Editing a nanobody against a DUF4333 domain-containing protein

The target was a DUF4333 domain-containing protein from Geodermatophilaceae.

Target sequence: MALAVLVVVAASTMSSPLGGTRLDPAAVERAVADQFEDREGVALELSCADELPVRDGATYSCAGRTVDGEPVTISITLTGEDGDYTWAAS

Starting nanobody, numbered sequentially rather than by an antibody scheme: EVQLVESGGGLVQAGGSLRLSCAASGFTTNNNYKTWYRQAPGKEREWVAAIDPGGRLNYADSVKGRFTISRDNSKNTVYLQMNSLKPEDTAVYYCNVEKRLTPVLIRDYWGQGTQVTVSS

Here is the predicted structure of the unmutated complex.
Amino acid sequence: MALAVLVVVAASTMSSPLGGTRLDPAAVERAVADQFEDREGVALELSCADELPVRDGATYSCAGRTVDGEPVTISITLTGEDGDYTWAAS
Amino acid sequence: EVQLVESGGGLVQAGGSLRLSCAASGFTTNNNYKTWYRQAPGKEREWVAAIDPGGRLNYADSVKGRFTISRDNSKNTVYLQMNSLKPEDTAVYYCNVEKRLTPVLIRDYWGQGTQVTVSS
Repeated sequence: MALAVLVVVAASTMSSPLGGTRLDPAAVERAVADQFEDREGVALELSCADELPVRDGATYSCAGRTVDGEPVTISITLTGEDGDYTWAAS
Repeated sequence: EVQLVESGGGLVQAGGSLRLSCAASGFTTNNNYKTWYRQAPGKEREWVAAIDPGGRLNYADSVKGRFTISRDNSKNTVYLQMNSLKPEDTAVYYCNVEKRLTPVLIRDYWGQGTQVTVSS
């Protein structure tokens, strides 16, 4: 007579993140658009994703359009964990 | 030591009500965006309700008219009143507070979650 004891190891979800740091998309949009206008002489409307997690080397794309109708893609690259970033237009 | 602690979850029959609390310690949350999320087993975390620093309220369509978010700044606490509960509301409910660290940098704080189980 064999008693089979089934030990079910529940695949529990990993514990929730205890916090995280992200860039504020609206603040980035304003800062980059201002810097773009200073550099290029034309105003830019910019829309980034809702979430921009801070991870060293992470890159995010934002969709932009100059006020005279030219599409512009802005790349945001995190440099370090303290919220510093660079950006480039293409 | 920033800490968010959710409470008030439990087992309730469909049609019942529960009130969740999220008490914050280690910082004052008066000027912070506060949000309730939930996560059912095997599903992605779902946004439920939010209250902004000015007191404007927003709800997911699935809970409008049944859930009410509120706050008591003197107790550094945010609440979720859940009425007319359905089995599909069964989930772990999480409290989130956004803290602005710099003009461009935001830190999210999360509680450990409180289980809500709605029996049919």

All structures and binding effects described here were computed, and none was measured.

The first trial, D108W, was predicted to diminish binding, so the starting design remained the incumbent. Asp108, in the binder's CDR3 loop, had made a backbone hydrogen bond with target Gly20 and a salt bridge with target Arg22. The variant could not be placed reliably, perhaps because tryptophan could not replace that charge pairing.

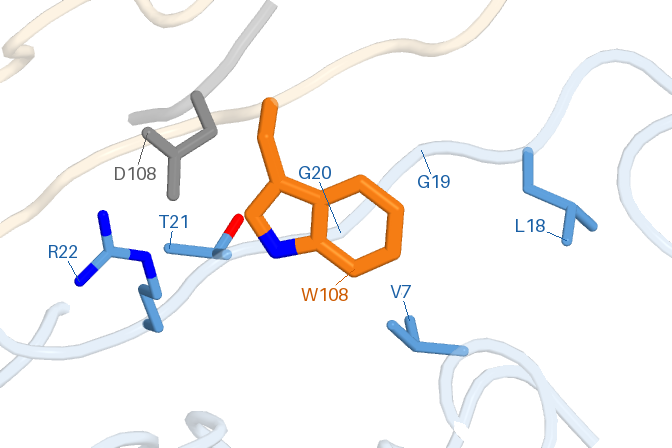
D108W near target Gly20 and Arg22, with the old side chain gray, the new one orange and target residues blue. In every panel, a dashed line is a polar contact in that particular model; some don't hold up in repeat predictions, and the text doesn't count them.

V104I+L105N was predicted to diminish binding sharply and was dropped. In CDR3, Val104 had rested against target Ala27 while its backbone bonded to Asp24, and Leu105 had lain against target Thr21 and Gly83. No dependable pose emerged. Polar asparagine may have suited that packing poorly, although the larger isoleucine could also have contributed.

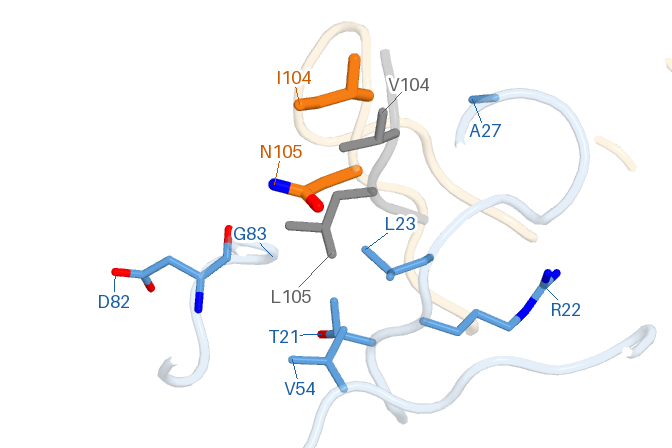
V104I+L105N laid onto the earlier pose, near target Thr21, Ala27 and Gly83.

L105V+R107K was predicted to boost binding and became the incumbent. The pose shifted, and the shorter Val105 kept its contact with target Gly83 while giving up Thr21. Binder Lys107, like the arginine before it, only grazed target Gly20 and Thr21. The contacts did not explain the gain, though a β-branched valine might favor the extended backbone with which CDR3 paired against the target's strand.

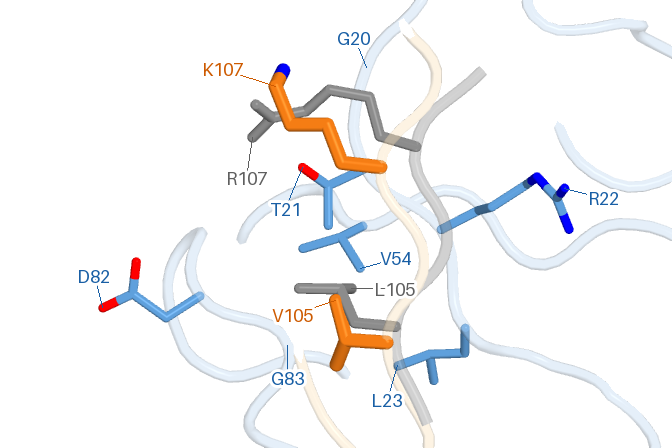
L105V+R107K beside target Gly20, Thr21 and Gly83.

With R100Y+P103L, predicted binding diminished greatly, and the incumbent stood. In CDR3, Arg100 had formed a salt bridge with target Asp24, whereas Pro103 had only brushed target Ala27. The variant's placement was uncertain. Losing the positive charge was a plausible cause, but replacing proline could also have loosened the loop.

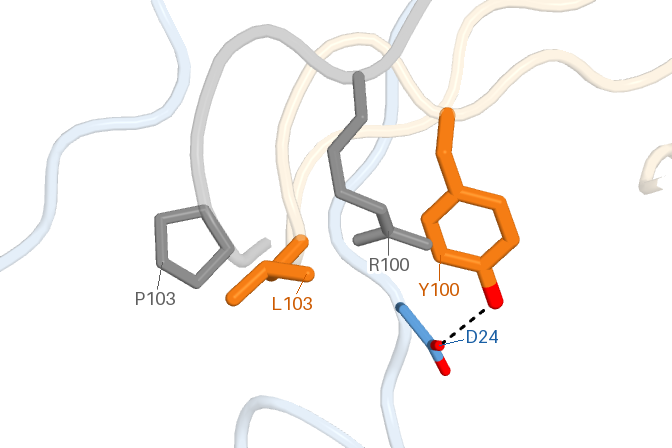
R100Y+P103L with target Asp24.

K99D+Y109W gave a predicted boost to binding and was carried forward. Neither CDR3 position had held a steady target contact; afterwards Asp99 still had none, and Trp109 only skimmed target Gly19. The pose moved, however: binder Lys107 settled against target Thr21, binder Asp108 gained a hydrogen bond to the backbone of target Gly20, and framework Trp110 met target Pro17. The benefit therefore seemed indirect and could not be assigned to either edit.

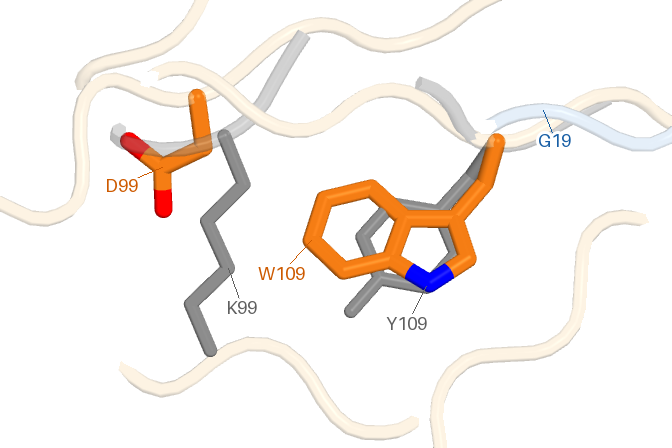
K99D+Y109W near target Gly19, with the old binder laid onto the new pose.

R100E+V105L was predicted to diminish binding severely and was discarded. Glutamate put a negative charge where the binder's arginine had paired with target Asp24, probably turning attraction into repulsion. Leucine also replaced the compact valine beside target Gly83, and no trustworthy pose was available to show what either change did.

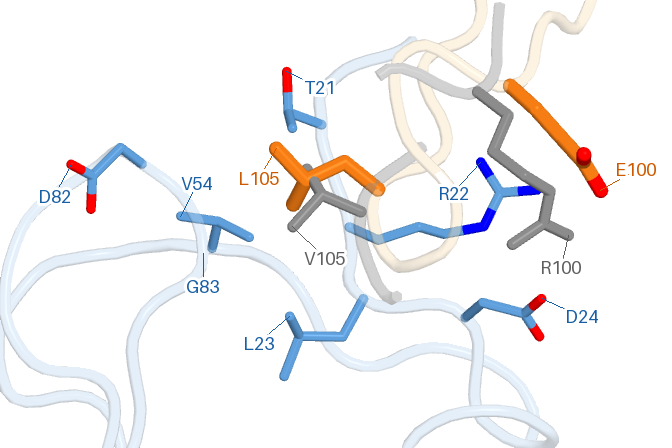
R100E+V105L near target Asp24 and Gly83.

For V104N+I106E, the prediction was strongly diminished binding, and neither edit was kept. In a shifted pose, both CDR3 positions retained their backbone bonds, but Asn104 lost valine's packing against target Ala27. Glu106 lay along target Arg22 and Asp24 as isoleucine had, gaining a salt bridge to the former while bringing like charge close to the latter. Repulsion and lost hydrophobic contact apparently outweighed both that bridge and new packing between binder Lys107 and target Gly20.

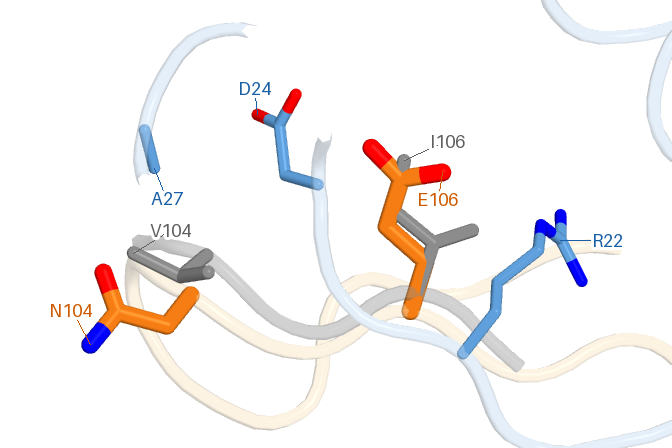
V104N+I106E with target Arg22, Asp24 and Ala27, the old binder laid onto the new pose.

D108W, tried again on the current incumbent, was predicted to boost binding and was retained. Trp108 kept the backbone pairing with target Gly20 and spread across Gly19, Gly20 and Thr21, where the glycines left room for a flat ring. As the pose adjusted, binder Lys107 hydrogen-bonded to target Thr21, and binder Trp110 traded packing against target Pro17 for a backbone bond with Leu18. Unlike in the first trial, the outgoing aspartate no longer had a salt bridge to target Arg22, which may explain why the same edit fared differently.

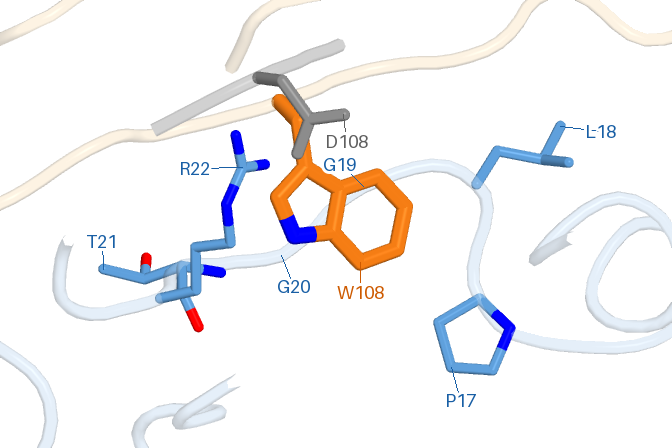
D108W alongside target Leu18, Gly19, Gly20 and Thr21.

V104F+W108D was predicted to diminish binding markedly, leaving the incumbent in place. Binder Val104 had by now been touching target Leu23 and Ala27; phenylalanine left Leu23 and reached Ala27, Val28, Ala31 and Tyr85. Binder Asp108 hydrogen-bonded to target Gly20, but the tryptophan's packing disappeared, along with the bonds to target Thri21 and Leu18. Fresh packing against target Asp24 and Pro17 in the shifted pose evidently did not compensate.

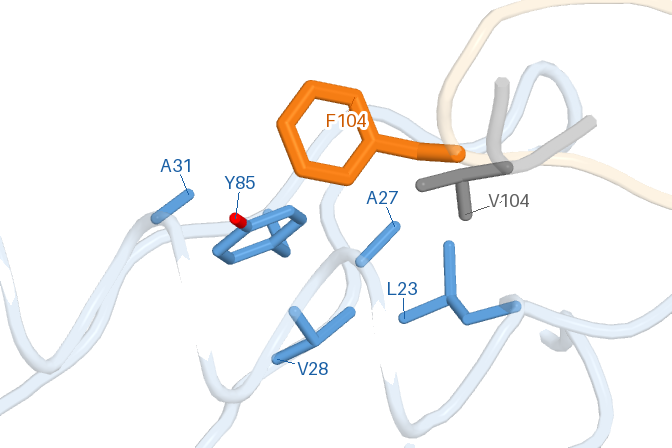
V104F among target Leu23, Ala27, Val28, Ala31 and Tyr85.

Predicted binding was much diminished by K34M+V105L, which was set aside. Position 34, in CDR1, had no stable target contact with either side chain. Binder Leu105 extended valine's contact with target Gly83 to Thr21 and Asp82, but binder Lys107 lost its packing and hydrogen bond with Thr21. Leucine may have crowded the lysine out, though an internal effect of Met34 could not be excluded.

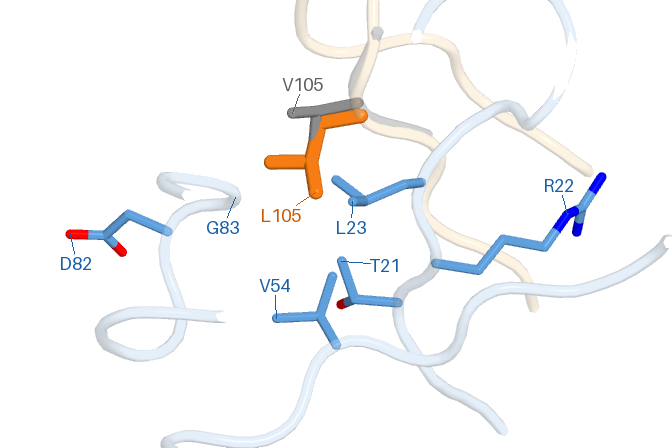
V105L beside target Thr21, Asp82 and Gly83.

V104I+W108D was predicted to diminish binding and was not adopted. Binder Ile104 preserved valine's contacts and added target Tyr85. Binder Asp108 again bonded to target Gly20 without replacing the ring's packing, and the shifted pose again lacked the hydrogen bonds to target Thr21 and Leu18. That recurring pattern suggested that removing tryptophan was the costly part.

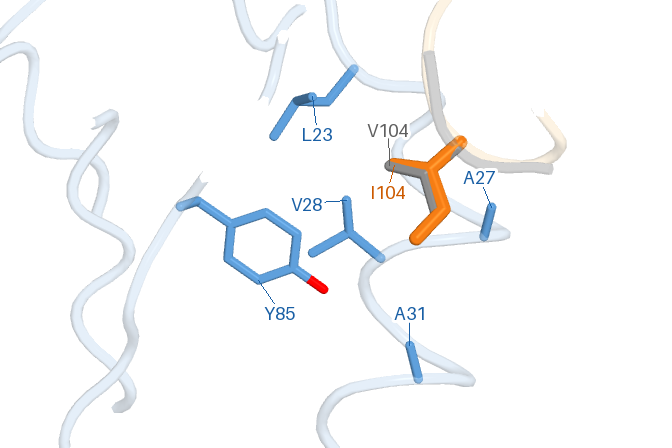
V104I near target Leu23, Ala27 and Tyr85.

V105Y+I106R diminished predicted binding by a wide margin and was rejected. The variant had no convincing placement. Tyrosine may have been too bulky for valine's place against target Gly83, while arginine introduced positive charge where binder Ile106 had lain against target Arg22.

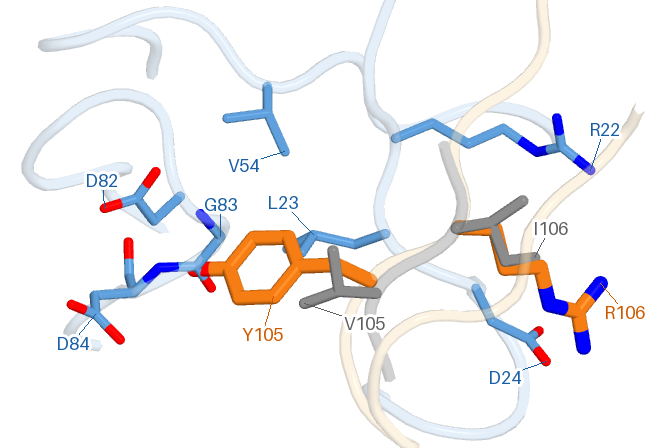
V105Y+I106R laid onto the earlier pose, near target Arg22, Asp24 and Gly83.

E98T+K107L was predicted to diminish binding steeply, and the incumbent held. Glu98, in CDR3, had formed a salt bridge with target Arg22, and binder Lys107 had packed against and hydrogen-bonded to target Thr21. Threonine lacked the charge and leucine the polar tip, so either could have contributed to the unresolved pose.

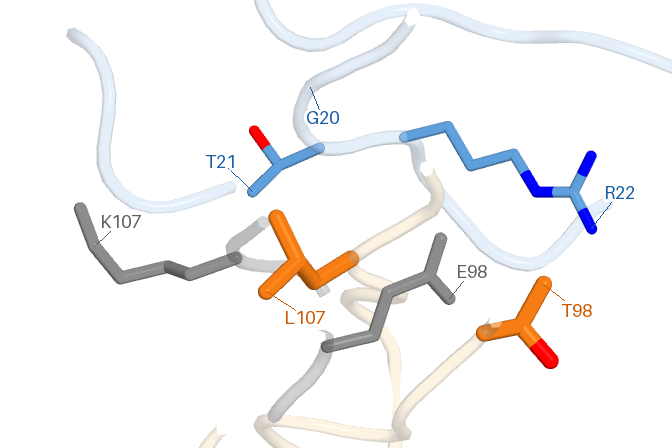
E98T+K107L with target Gly20, Thr21 and Arg22.

On its own, E98W was predicted to diminish binding greatly and was dropped. A bulky neutral ring replaced the binder carboxylate that had paired with target Arg22, and the complex could no longer be modelled with confidence. This isolated position 98 as sensitive, without separating charge from size.

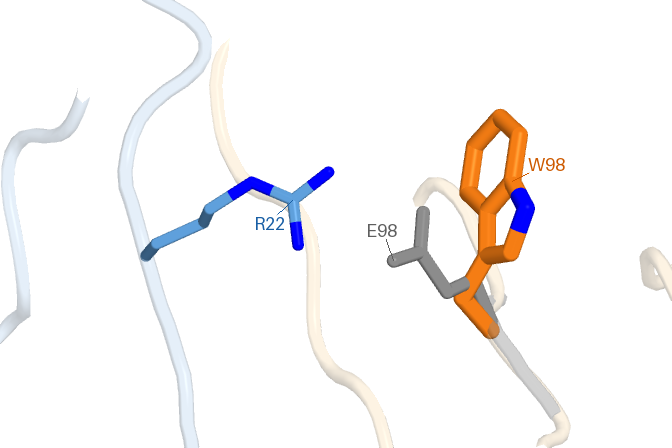
E98W laid onto the earlier pose, beside target Arg22.

E98H+V105A left predicted binding heavily diminished and was not kept. In a shifted pose, binder His98 offered target Arg22 a hydrogen bond in place of the salt bridge. Binder Ala105 made only glancing contact around target Gly83, and binder Lys107 lost its hold on target Thr21. Both new side chains seemed to be weaker substitutes for the old ones.

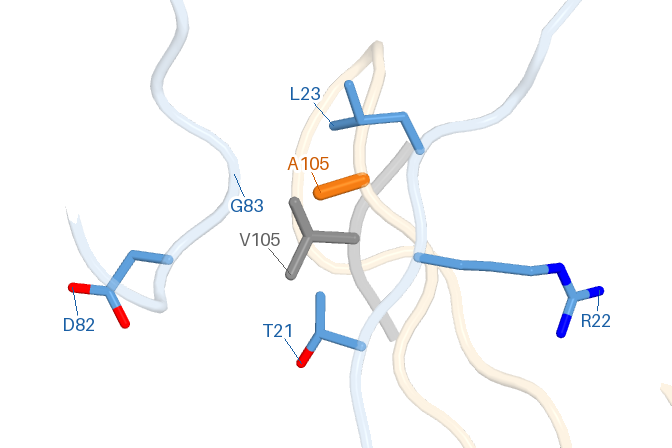
V105A near target Thr21, Asp82 and Gly83.

E98Q+R100K was predicted to diminish binding sharply, so the incumbent stayed. Both changes were conservative, yet they altered the binder's salt-bridge partners for target Arg22 and Asp24, and no reliable pose remained. Glutamine kept glutamate's shape without its charge, while lysine kept arginine's charge without its reach or forked hydrogen-bonding group.

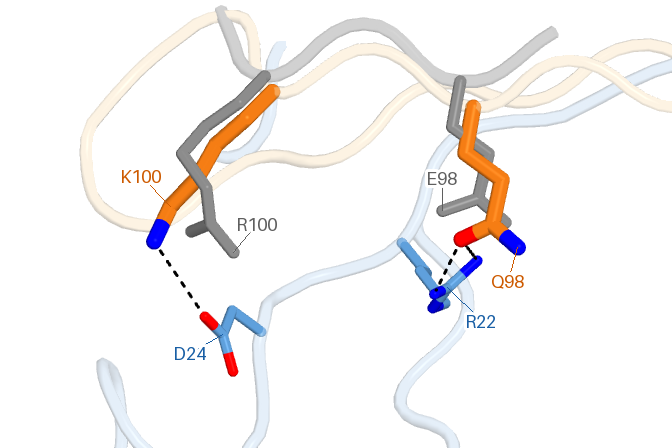
E98Q+R100K with target Arg22 and Asp24.

With E98Y, binding was predicted to diminish severely, and the edit was discarded. The binder's position became uncertain, suggesting that tyrosine's ring and hydroxyl could not stand in for the salt bridge to target Arg22.

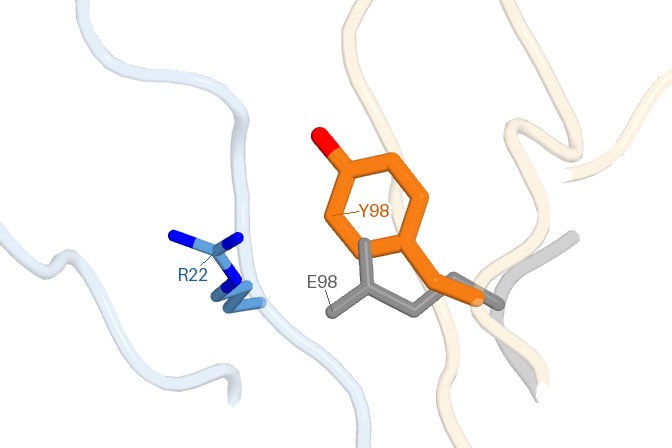
E98Y beside target Arg22.

E98Y+W108L was likewise predicted to diminish binding greatly and was rejected. It removed the charge facing target Arg22 and the binder's broad ring over target Gly19 to Thr21, leaving no credible pose. Because E98Y alone had already done comparable harm, little could be inferred about leucine.

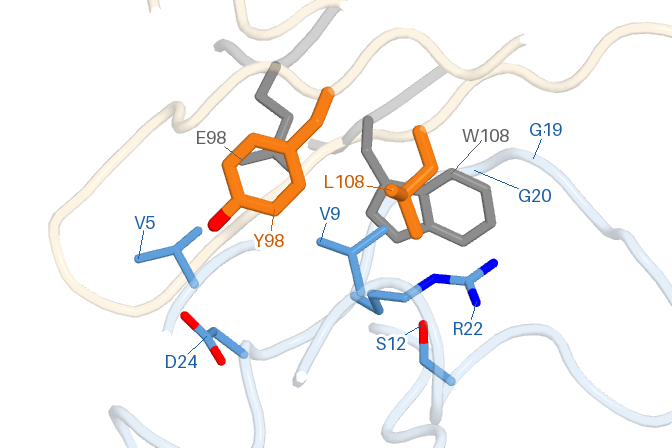
E98Y+W108L near target Gly19, Gly20 and Arg22.

The best design overall carried K99D+L105V+R107K+D108W+Y109W. Together these edits were predicted to boost binding greatly over the start, and the interface was modelled with confidence.

Final sequence: EVQLVESGGGLVQAGGSLRLSCAASGFTTNNNYKTWYRQAPGKEREWVAAIDPGGRLNYADSVKGRFTISRDNSKNTVYLQMNSLKPEDTAVYYCNVEDRLTPVVIKWWWGQGTQVTVSS

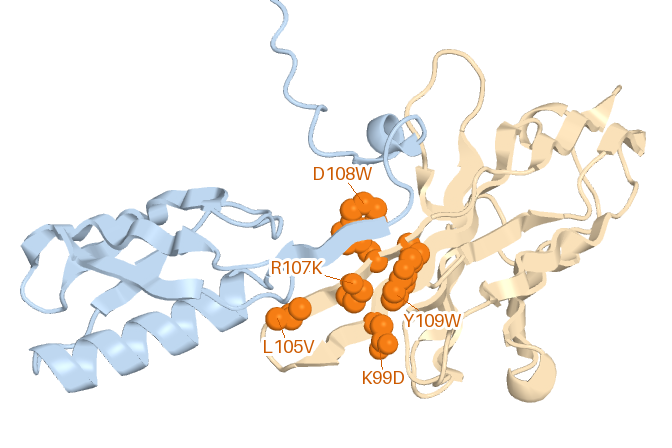
The whole final complex, with the target pale blue, the binder pale orange and side chains that differ from the start as orange spheres.

The predictions favored a binder whose CDR3 ran alongside target residues 18 to 24. The backbones of binder Val104, Ile106, Trp108 and framework Trp110 paired with target Asp24, Arg22, Gly20 and Leu18 respectively, and framework Gln112 also leaned on Leu18. They favored complementary charges too: binder Glu98 for target Arg22, and binder Arg100 for target Asp24. Compact, β-branched hydrophobic side chains were preferred at binder positions 104 to 106, with Lys107 reaching target Thr21, although this evidence came from paired edits. Tryptophan at binder position 108 suited the target's glycine stretch, but only once earlier edits had shifted the pose.

The changes to avoid, by these predictions, were replacing either salt-bridge partner, putting charge at binder position 106, moving away from valine at 105, and giving up Trp108 once it was established. Extra contacts at one position brought no predicted benefit when neighboring packing and hydrogen bonds were lost.